# Side-chain replacements in a minibinder against a HEAT repeat protein

The target was a HEAT repeat domain-containing protein from a Gemmatimonadota bacterium.

Target sequence: MSRAFIKEDHDEPTPKYQLPDPESSYYKEAAAWALIQGADQGDSRSAELATSYRWGDPTLASCVLSILKEAETSGEDRVAQLARRFLKATRQSESP

Starting binder sequence: SEEAAEAFLAYLARRYGGRTARWIRIMYRYLRRRIEERGEKPSEEAERELREFLRSFAALLARR

Predicted starting complex, target first:
């Protein structure tokens, strides 16, 4: 089969991230990680579509804060930088 | 189970590179801590699901 335009391959974004069941007790945590990876790859839109959360969503703030603490403890500068950007965005969503 | 986690992480480091494995190590520690804080005993199926999630994530990280 050629690379013809097939509805499932083109119209519906193929999820880049395999997330756990949305009813999973750690779904929010998995979604927070997916958003951070999307930002690292310069493609936050794909992560937002896959998770149904926007960058800076306050409902993920506690998850991302924990990620930041873990990254700082582990010396992972890139993860920590992205987590701080997320948390800053949660504050900017409060300001016009 | 800690020995199994280290073997899994070592495998990822060889297959996808050390940078990918370090990201996955942080994710693993975070998710394990959250499960333990809930006081739940992870089933073998839940631990397998977590590893499969982390493995698929490692493959995505390694692509770019």
């Amino acid at each position: 089969m050629s690379r013809a335009f097939i509805k499932e391959d083109h119209d519906e974004p193929t999820p880049k991230y395999q997330l756990p069941d949305p009813e999973s007790s750690y779904y929010k945590e998995a979604a927070a990680w997916a958003l951070i990876q999307g930002a690292d790859q310069g493609d936050s839109r794909s992560a937002e579509l896959a998770t149904s959360y926007r960058w800076g969503d306050p409902t993920l703030a506690s998850c991302v804060l924990s990620i930041l603490k873990e990254a700082e403890t582990s010396g992972e500068d890139r993860v920590a930088q992205l987590a701080r950007r997320f948390l800053k965005a949660t504050r900017q969503s409060e300001s016009p | 189970s800690e020995e199994a986690a280290e073997a899994f992480l070592a495998y990822l480091a060889r297959r996808y590179g050390g940078r990918t494995a370090r990201w996955i190590r942080i994710m693993y520690r975070y998710l394990r801590r959250r499960i333990e804080e809930r006081g739940e005993k992870p089933s073998e199926e839940a631990e397998r699901e977590l590893r499969e999630f982390l493995r698929s994530f490692a493959a995505l990280l390694a692509r770019r």

Every structure and outcome described here came from prediction, and no binding was measured.

(1) The first variant made the replacement Y30F in the starting design, which served as the initial template. Tyr30, in the binder's second helix, lay against target Glu29, Trp33, Ser66 and Ile67 and hydrogen-bonded to the backbone of Cys63. The change was computed to be neutral and was not kept. Phe30 touched target Glu29, Cys63, Ser66 and Ile67, and binder Arg34 also reached Cys63. The lost hydroxyl and its hydrogen bond apparently contributed little.

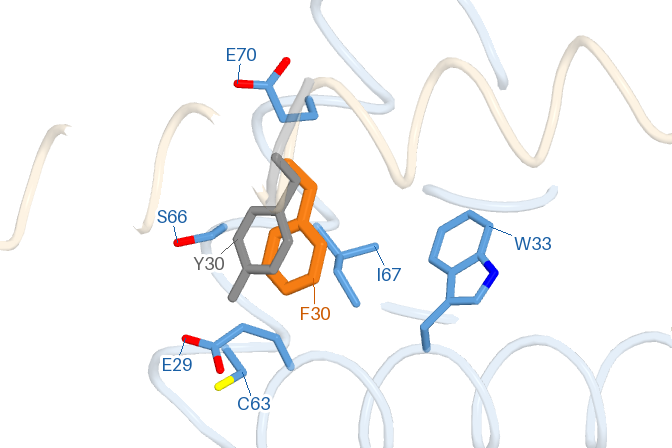
Y30F, with the old side chain in gray, the new one in orange and target residues, including Glu29, Trp33, Cys63 and Ile67, in blue. Here and below, any dashes link polar atoms that lie close in one sampled model; the text counts only contacts that most of the models share.

(2) L31E+R34Y altered two residues of the second helix. Leu31 rested on target Tyr26 and Glu29, while Arg34 formed a salt bridge with that same glutamate. The pair was computed to be unfavorable, and the template stood. No reliable pose emerged. Adding an acid near target Glu29 while removing a positive charge may have caused repulsion, but the effects of the two replacements could not be separated.

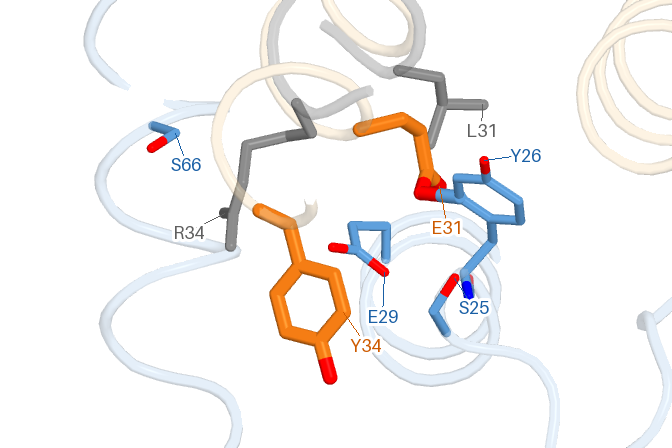
L31E+R34Y beside target Ser25, Tyr26, Glu29 and Ser66.

(3) In the third helix, L50M replaced a leucine that only grazed target Tyr26. The computed result was essentially unchanged, so leucine stayed. Met50 made fuller contact with the tyrosine ring, which suggested that either hydrophobic side chain suited the site and that closer packing alone offered little.

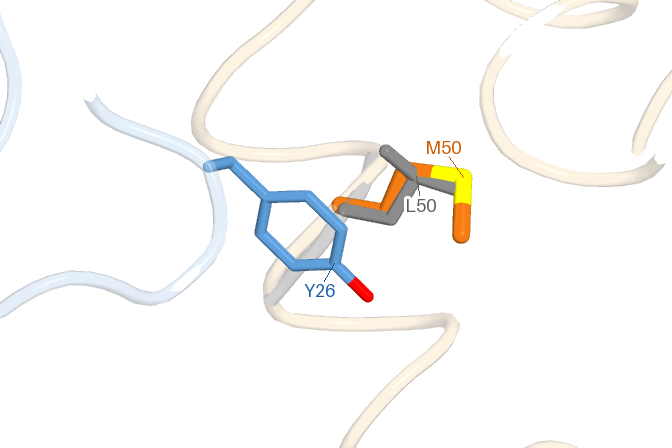
L50M near target Tyr26, with the old binder superimposed on the new pose.

(4) R33W+R34K changed neighboring arginines, of which Arg33 formed a salt bridge with target Glu70 and Arg34 with target Glu29. This variant was computed to be unfavorable and was set aside. The binder could not be placed with confidence. Lysine preserved a positive charge whereas tryptophan put a bulky neutral ring in place of one, making position 33 the likelier cause, though this variant alone could not establish it.

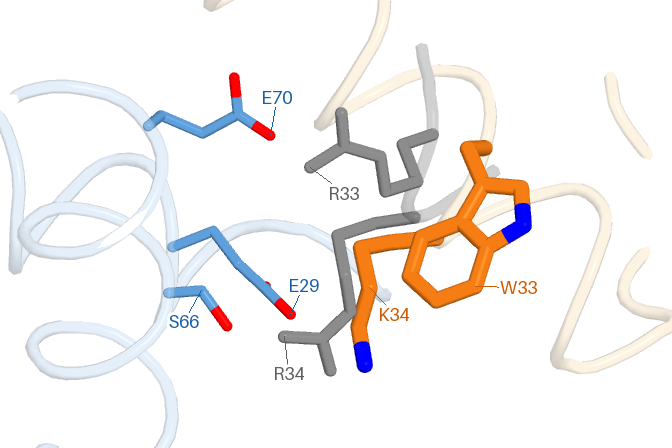
R33W+R34K with target Glu29, Ser66 and Glu70.

(5) R22L replaced a second-helix arginine that lay along target Glu76 and paired with its charge. The replacement was computed to be unfavorable, and Arg22 was retained. There was no dependable model of the new interface. Because leucine cannot form a salt bridge, the loss of that pairing was a plausible explanation.

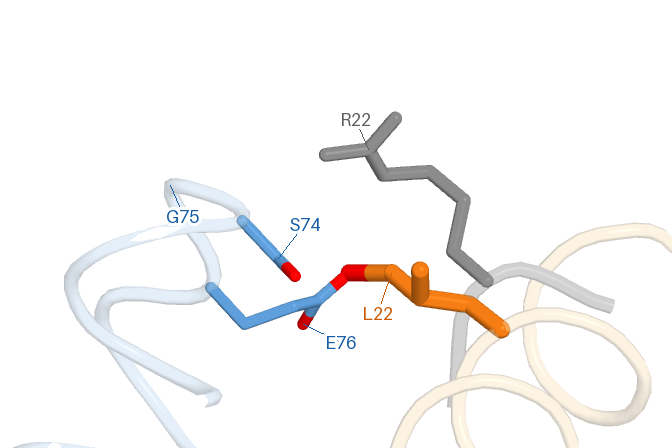
R22L next to target Ser74, Gly75 and Glu76.

(6) R34K was next made alone, at the arginine that both packed against target Glu29 and formed a salt bridge with it. It was computed to be favorable, and the variant became the template. Lys34 still touched Glu29, though without the salt bridge, so the contacts did not explain the gain. The smaller charged group may have been easier to accommodate. In retrospect, the result pointed to R33W as the liability in variant 4.

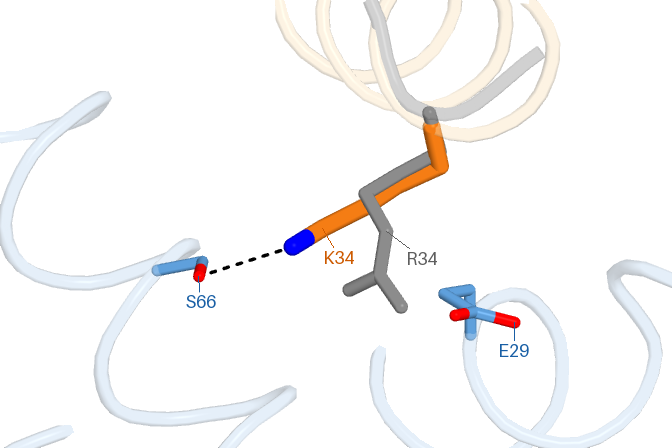
R34K with target Glu29 and Ser66.

(7) M27F+Y30M changed the middle of the second helix. Met27 touched target Trp33, and Tyr30 retained its packing and its hydrogen bond to the backbone of target Cys63. The combination was computed to be unfavorable and was dropped. Phe27 spread over target Glu29, Ala30 and Trp33, while Met30 gave up Trp33 and the hydrogen bond. Binder Ile26 also parted from target Ser74, and binder Leu50 from target Tyr26. Moving the aromatic bulk along the helix may have disturbed how the binder sat, though neither replacement could be blamed individually.

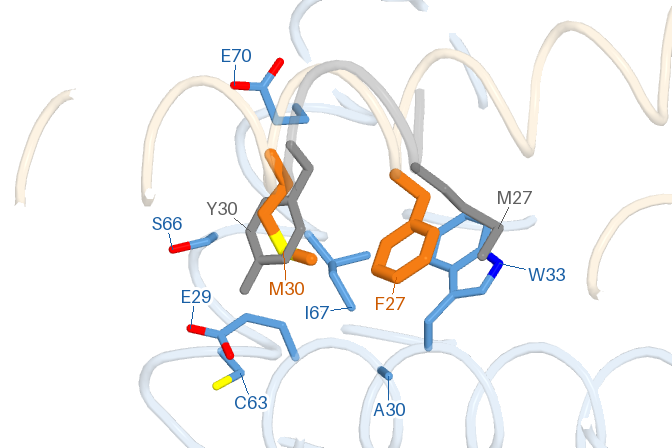
M27F+Y30M among target Glu29, Ala30, Trp33, Cys63, Ser66 and Ile67.

(8) W23L+Y30F removed the Tyr30 hydroxyl that bonded to target Cys63, along with a tryptophan that lay against target Ile36, Gln37, Asp40 and Val79. The pair was computed to be favorable, and both replacements entered the template. Leu23 touched target Glu76 instead, and Phe30 met target Glu29, Trp33, Ser66, Ile67 and Glu70. Binder Arg22 gained a hydrogen bond to the backbone of target Ser74, while binder Arg19 and Ile26 lost target Asp40 and Trp33, respectively. The smaller residues perhaps let the helix settle toward Ser74 and Glu76. Since Y30F had been neutral in an earlier template, the gain could have come from W23L or from the combination.

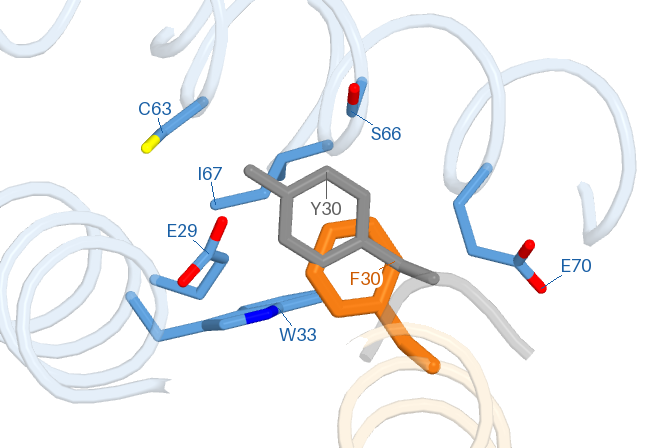
Y30F surrounded by target Glu29, Trp33, Cys63, Ser66, Ile67 and Glu70.

(9) R15Q+M27Y replaced a first-helix arginine with no persistent target contact and the methionine resting on target Trp33. The variant was computed to be strongly unfavorable and was discarded. No trustworthy pose was obtained. A rigid, hydroxyl-bearing ring may have fitted poorly beside Trp33, consistent with the result for the pair containing Phe27, although a contribution from R15Q could not be excluded.

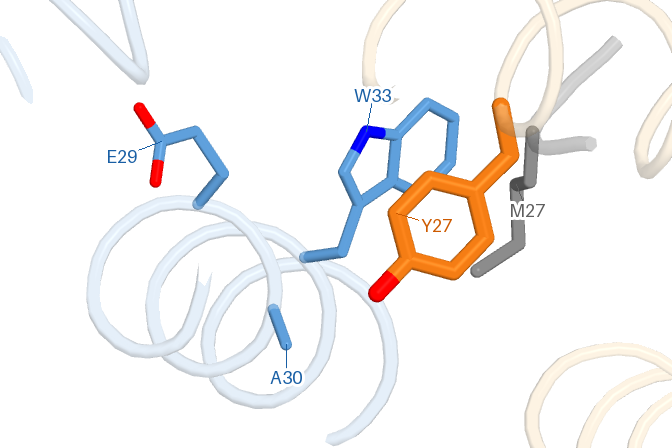
M27Y near target Glu29, Ala30 and Trp33.

(10) F30Q put an amide in place of the ring that contacted target Glu29, Trp33, Ser66, Ile67 and Glu70. This was computed to be unfavorable, and phenylalanine remained. Gln30 hydrogen-bonded to Trp33 but lacked the ring's packing. Binder Leu23 reached target Trp33 and binder Arg64 paired with target Asp40, yet binder Arg22, Ile26 and Lys34 lost their respective contacts with target Ser74, Glu76 and Ser66. The new interactions apparently could not substitute for a broad nonpolar surface.

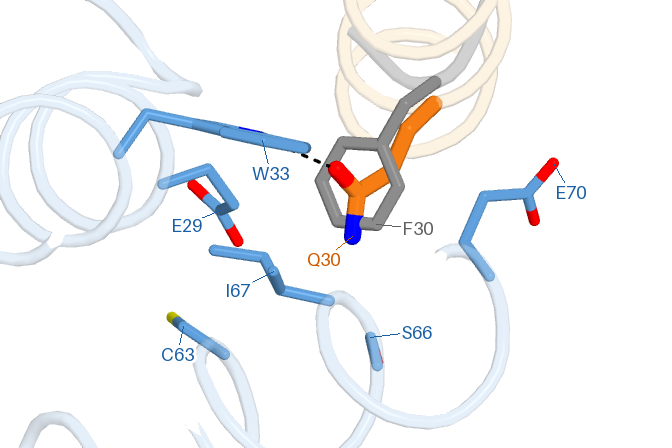
F30Q with target Glu29, Trp33, Ser66, Ile67 and Glu70.

(11) L60V+R64Q modified the binder's C-terminal end. Leu60, in the third helix, lay against target Lys16 and Tyr17, and the terminal Arg64 just brushed target Gln41. Computed to be favorable, this variant became the template. Val60 preserved the leucine's contacts and added a backbone hydrogen bond to Gln41, while Gln64 packed against Gln41 and hydrogen-bonded to target Asp40. Binder Ser56 also gained a hydrogen bond to the backbone of target Gln18. Shorter side chains may have allowed a closer approach, but the credit belonged to the pair.

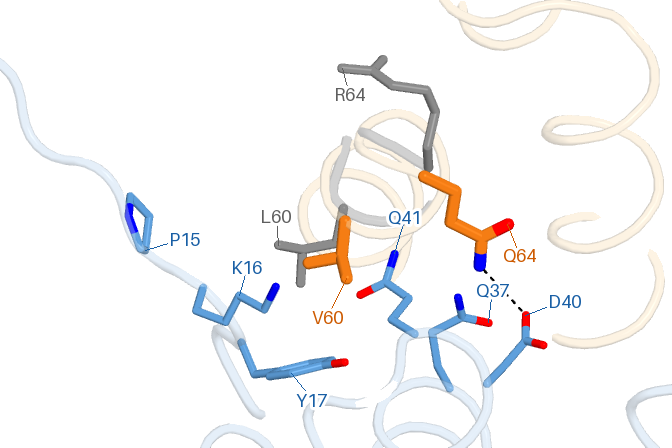
L60V+R64Q beside target Lys16, Tyr17, Asp40 and Gln41.

(12) L50N replaced the third-helix leucine, which in this template packed against target Tyr26. The change was computed to be strongly unfavorable and was not adopted. The prediction gave no well-defined complex. As methionine had been tolerated here, the likely requirement was a hydrophobic side chain against the tyrosine ring, which the short, polar asparagine could not supply.

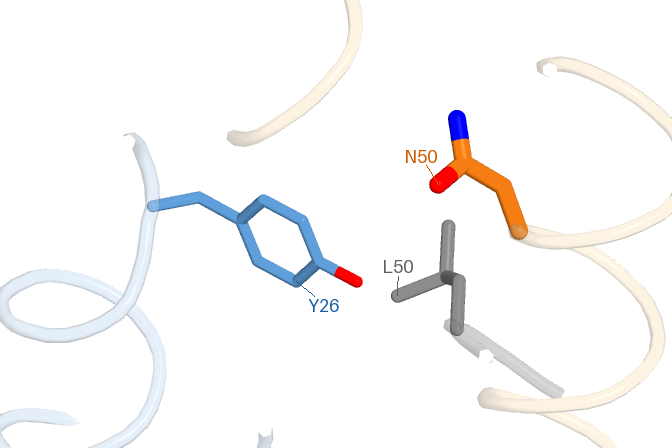
L50N beside target Tyr26.

(13) K34R restored the original arginine where Lys34 now touched target Glu29 and hydrogen-bonded to target Ser66. The reversal was computed to be strongly unfavorable, so lysine stayed. Arg34 regained the Glu29 salt bridge and bonded to target Ser62 instead of Ser66. Binder Phe30 traded target Glu70 for Cys63, and binder Arg19 and Ile26 recovered target Asp40 and Trp33. Meanwhile, binder Ile35 and Glu40 lost target Tyr26 and Ser25. Arginine seemed to shift the interface at a cost that its salt bridge did not repay.

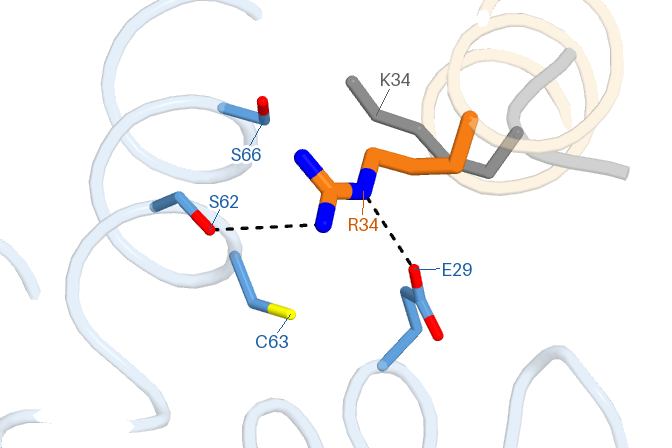
K34R with target Glu29, Ser62, Cys63 and Ser66.

(14) K34R+S56F combined the same reversal with replacement of a third-helix serine that touched target Gln18 and hydrogen-bonded to its backbone. It too was computed to be strongly unfavorable, leaving the template intact. Phe56 touched Gln18 without the hydrogen bond. Arg34 again engaged target Glu29 and Ser62, binder Phe30 again moved from target Glu70 to Cys63, and binder Arg22 lost its bond to target Ser74. K34R alone could account for a large decline, so the effect of S56F remained uncertain.

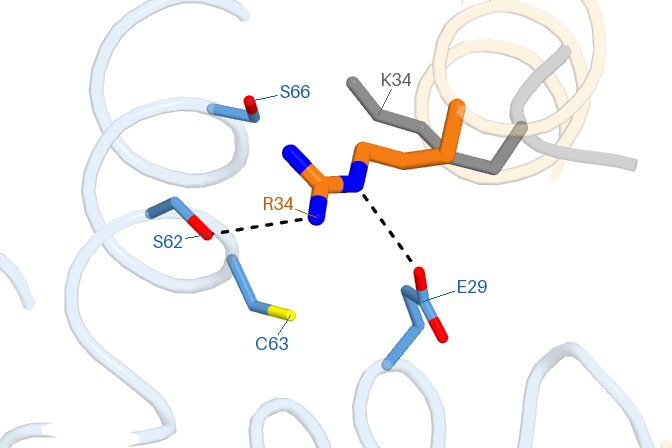
K34R in variant 14, near target Glu29, Ser62, Cys63 and Ser66.

(15) K34R+I35Y changed the lysine contacting target Glu29 and Ser66 together with its neighbor Ile35, which rested on target Tyr26. The outcome was computed to be strongly unfavorable, and neither replacement was kept. Arg34 formed the Glu29 salt bridge without bonding to Ser66, and Tyr35 left Tyr26 to hydrogen-bond with target Ser25. Binder Phe30 gained target Cys63 but lost Trp33 and Glu70. Tyrosine evidently failed to correct the shift associated with arginine.

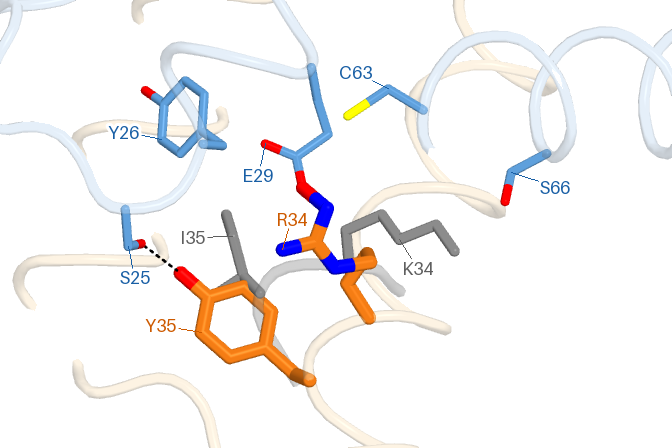
K34R+I35Y with target Ser25, Tyr26, Glu29, Cys63 and Ser66.

(16) I26L+R55E replaced a second-helix isoleucine lying against target Glu70, Ser74 and Glu76, and a third-helix arginine with no lasting target contact. The pair was computed to be unfavorable and was set aside. Leu26 exchanged Glu76 for target Trp33, which binder Leu23 also reached, and binder Arg22 lost its salt bridge to Glu76. Glu55 found no steady partner. Altered branching at position 26 may have drawn the helix away from Glu76, although the charge reversal could also have mattered against this acidic site.

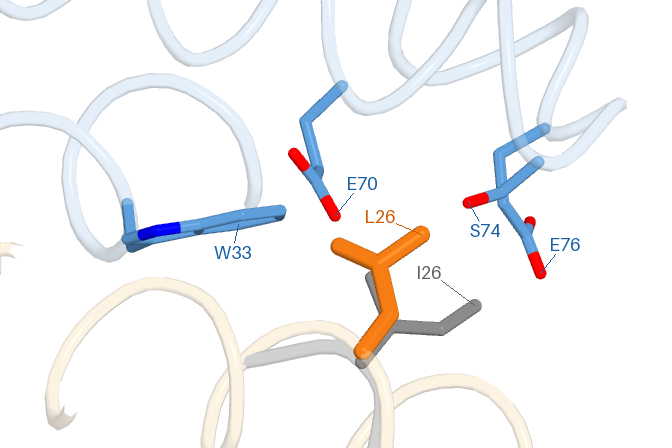
I26L among target Trp33, Glu70, Ser74 and Glu76.

(17) K34R+F57M replaced the lysine at target Glu29 and Ser66 along with Phe57, which lay in the third helix against target Tyr17, Trp33 and Gln37. The variant was computed to be neutral, and the template was retained. Met57 kept those contacts and added target Ala34, while binder Met27 and Val60 gained packing against target Gln37 and Gln41, respectively. Here Arg34 behaved like lysine, bonding to Ser66 and touching Glu29 without a salt bridge. Comparison with variant 13 suggested that F57M offset the arginine's penalty, perhaps because flexible methionine let the interface accommodate it.

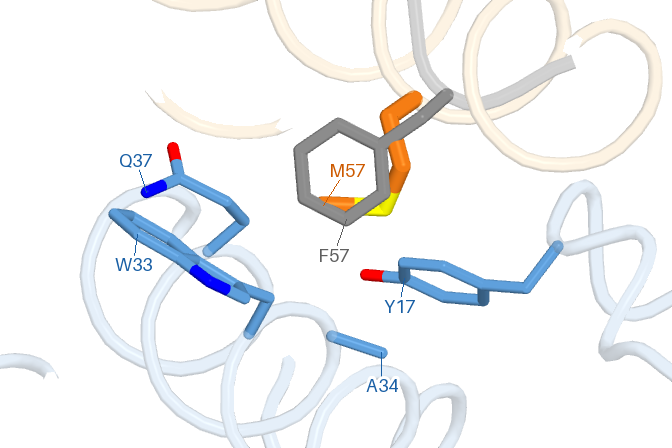
F57M with target Tyr17, Trp33, Ala34 and Gln37.

The best design overall was variant 11, which carried W23L+Y30F+R34K+L60V+R64Q. It was computed to be far more favorable than the starting design, and its interface was predicted with confidence.

Final binder sequence: SEEAAEAFLAYLARRYGGRTARLIRIMYRFLRRKIEERGEKPSEEAERELREFLRSFAAVLARQ

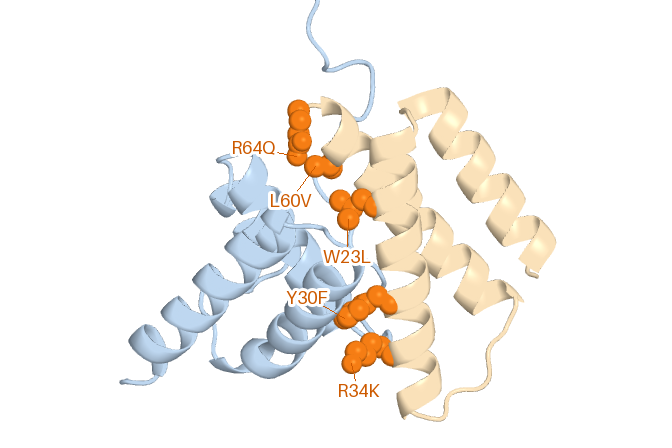
The whole final complex, with the target in pale blue, the binder in pale orange and side chains that differ from the start as orange spheres.

The predictions favored a hydrophobic center built from the binder's second and third helices. Position 30 did best with an aromatic ring against target Trp33 and Ile67, accompanied by methionine at 27. Position 50 needed a nonpolar side chain, leucine or methionine, against target Tyr26, which binder Leu31 and Ile35 also covered. Binder Phe53, never varied, lay against target Leu19, Pro20 and Ala30, and binder Phe57 against target Tyr17, Trp33 and Gln37.

Around that center, the predictions favored binder Arg22 and Arg33 paired with target Glu76 and Glu70, and binder Lys34 hydrogen-bonded to target Ser66. They also favored smaller residues introduced in pairs, Leu23 with Phe30 and Val60 with Gln64, the latter pair engaging target Asp40 and Gln41.

They disfavored polar amides at binder positions 30 and 50, leucine at 22, and arginine at 34 whenever it formed a salt bridge with target Glu29. Aromatic residues at 27 or 33, glutamate at 31 and leucine at 26 were also suspect, although each was tested only in a pair. A new salt bridge or hydrogen bond was no assurance of better predicted binding when the surrounding packing was disturbed.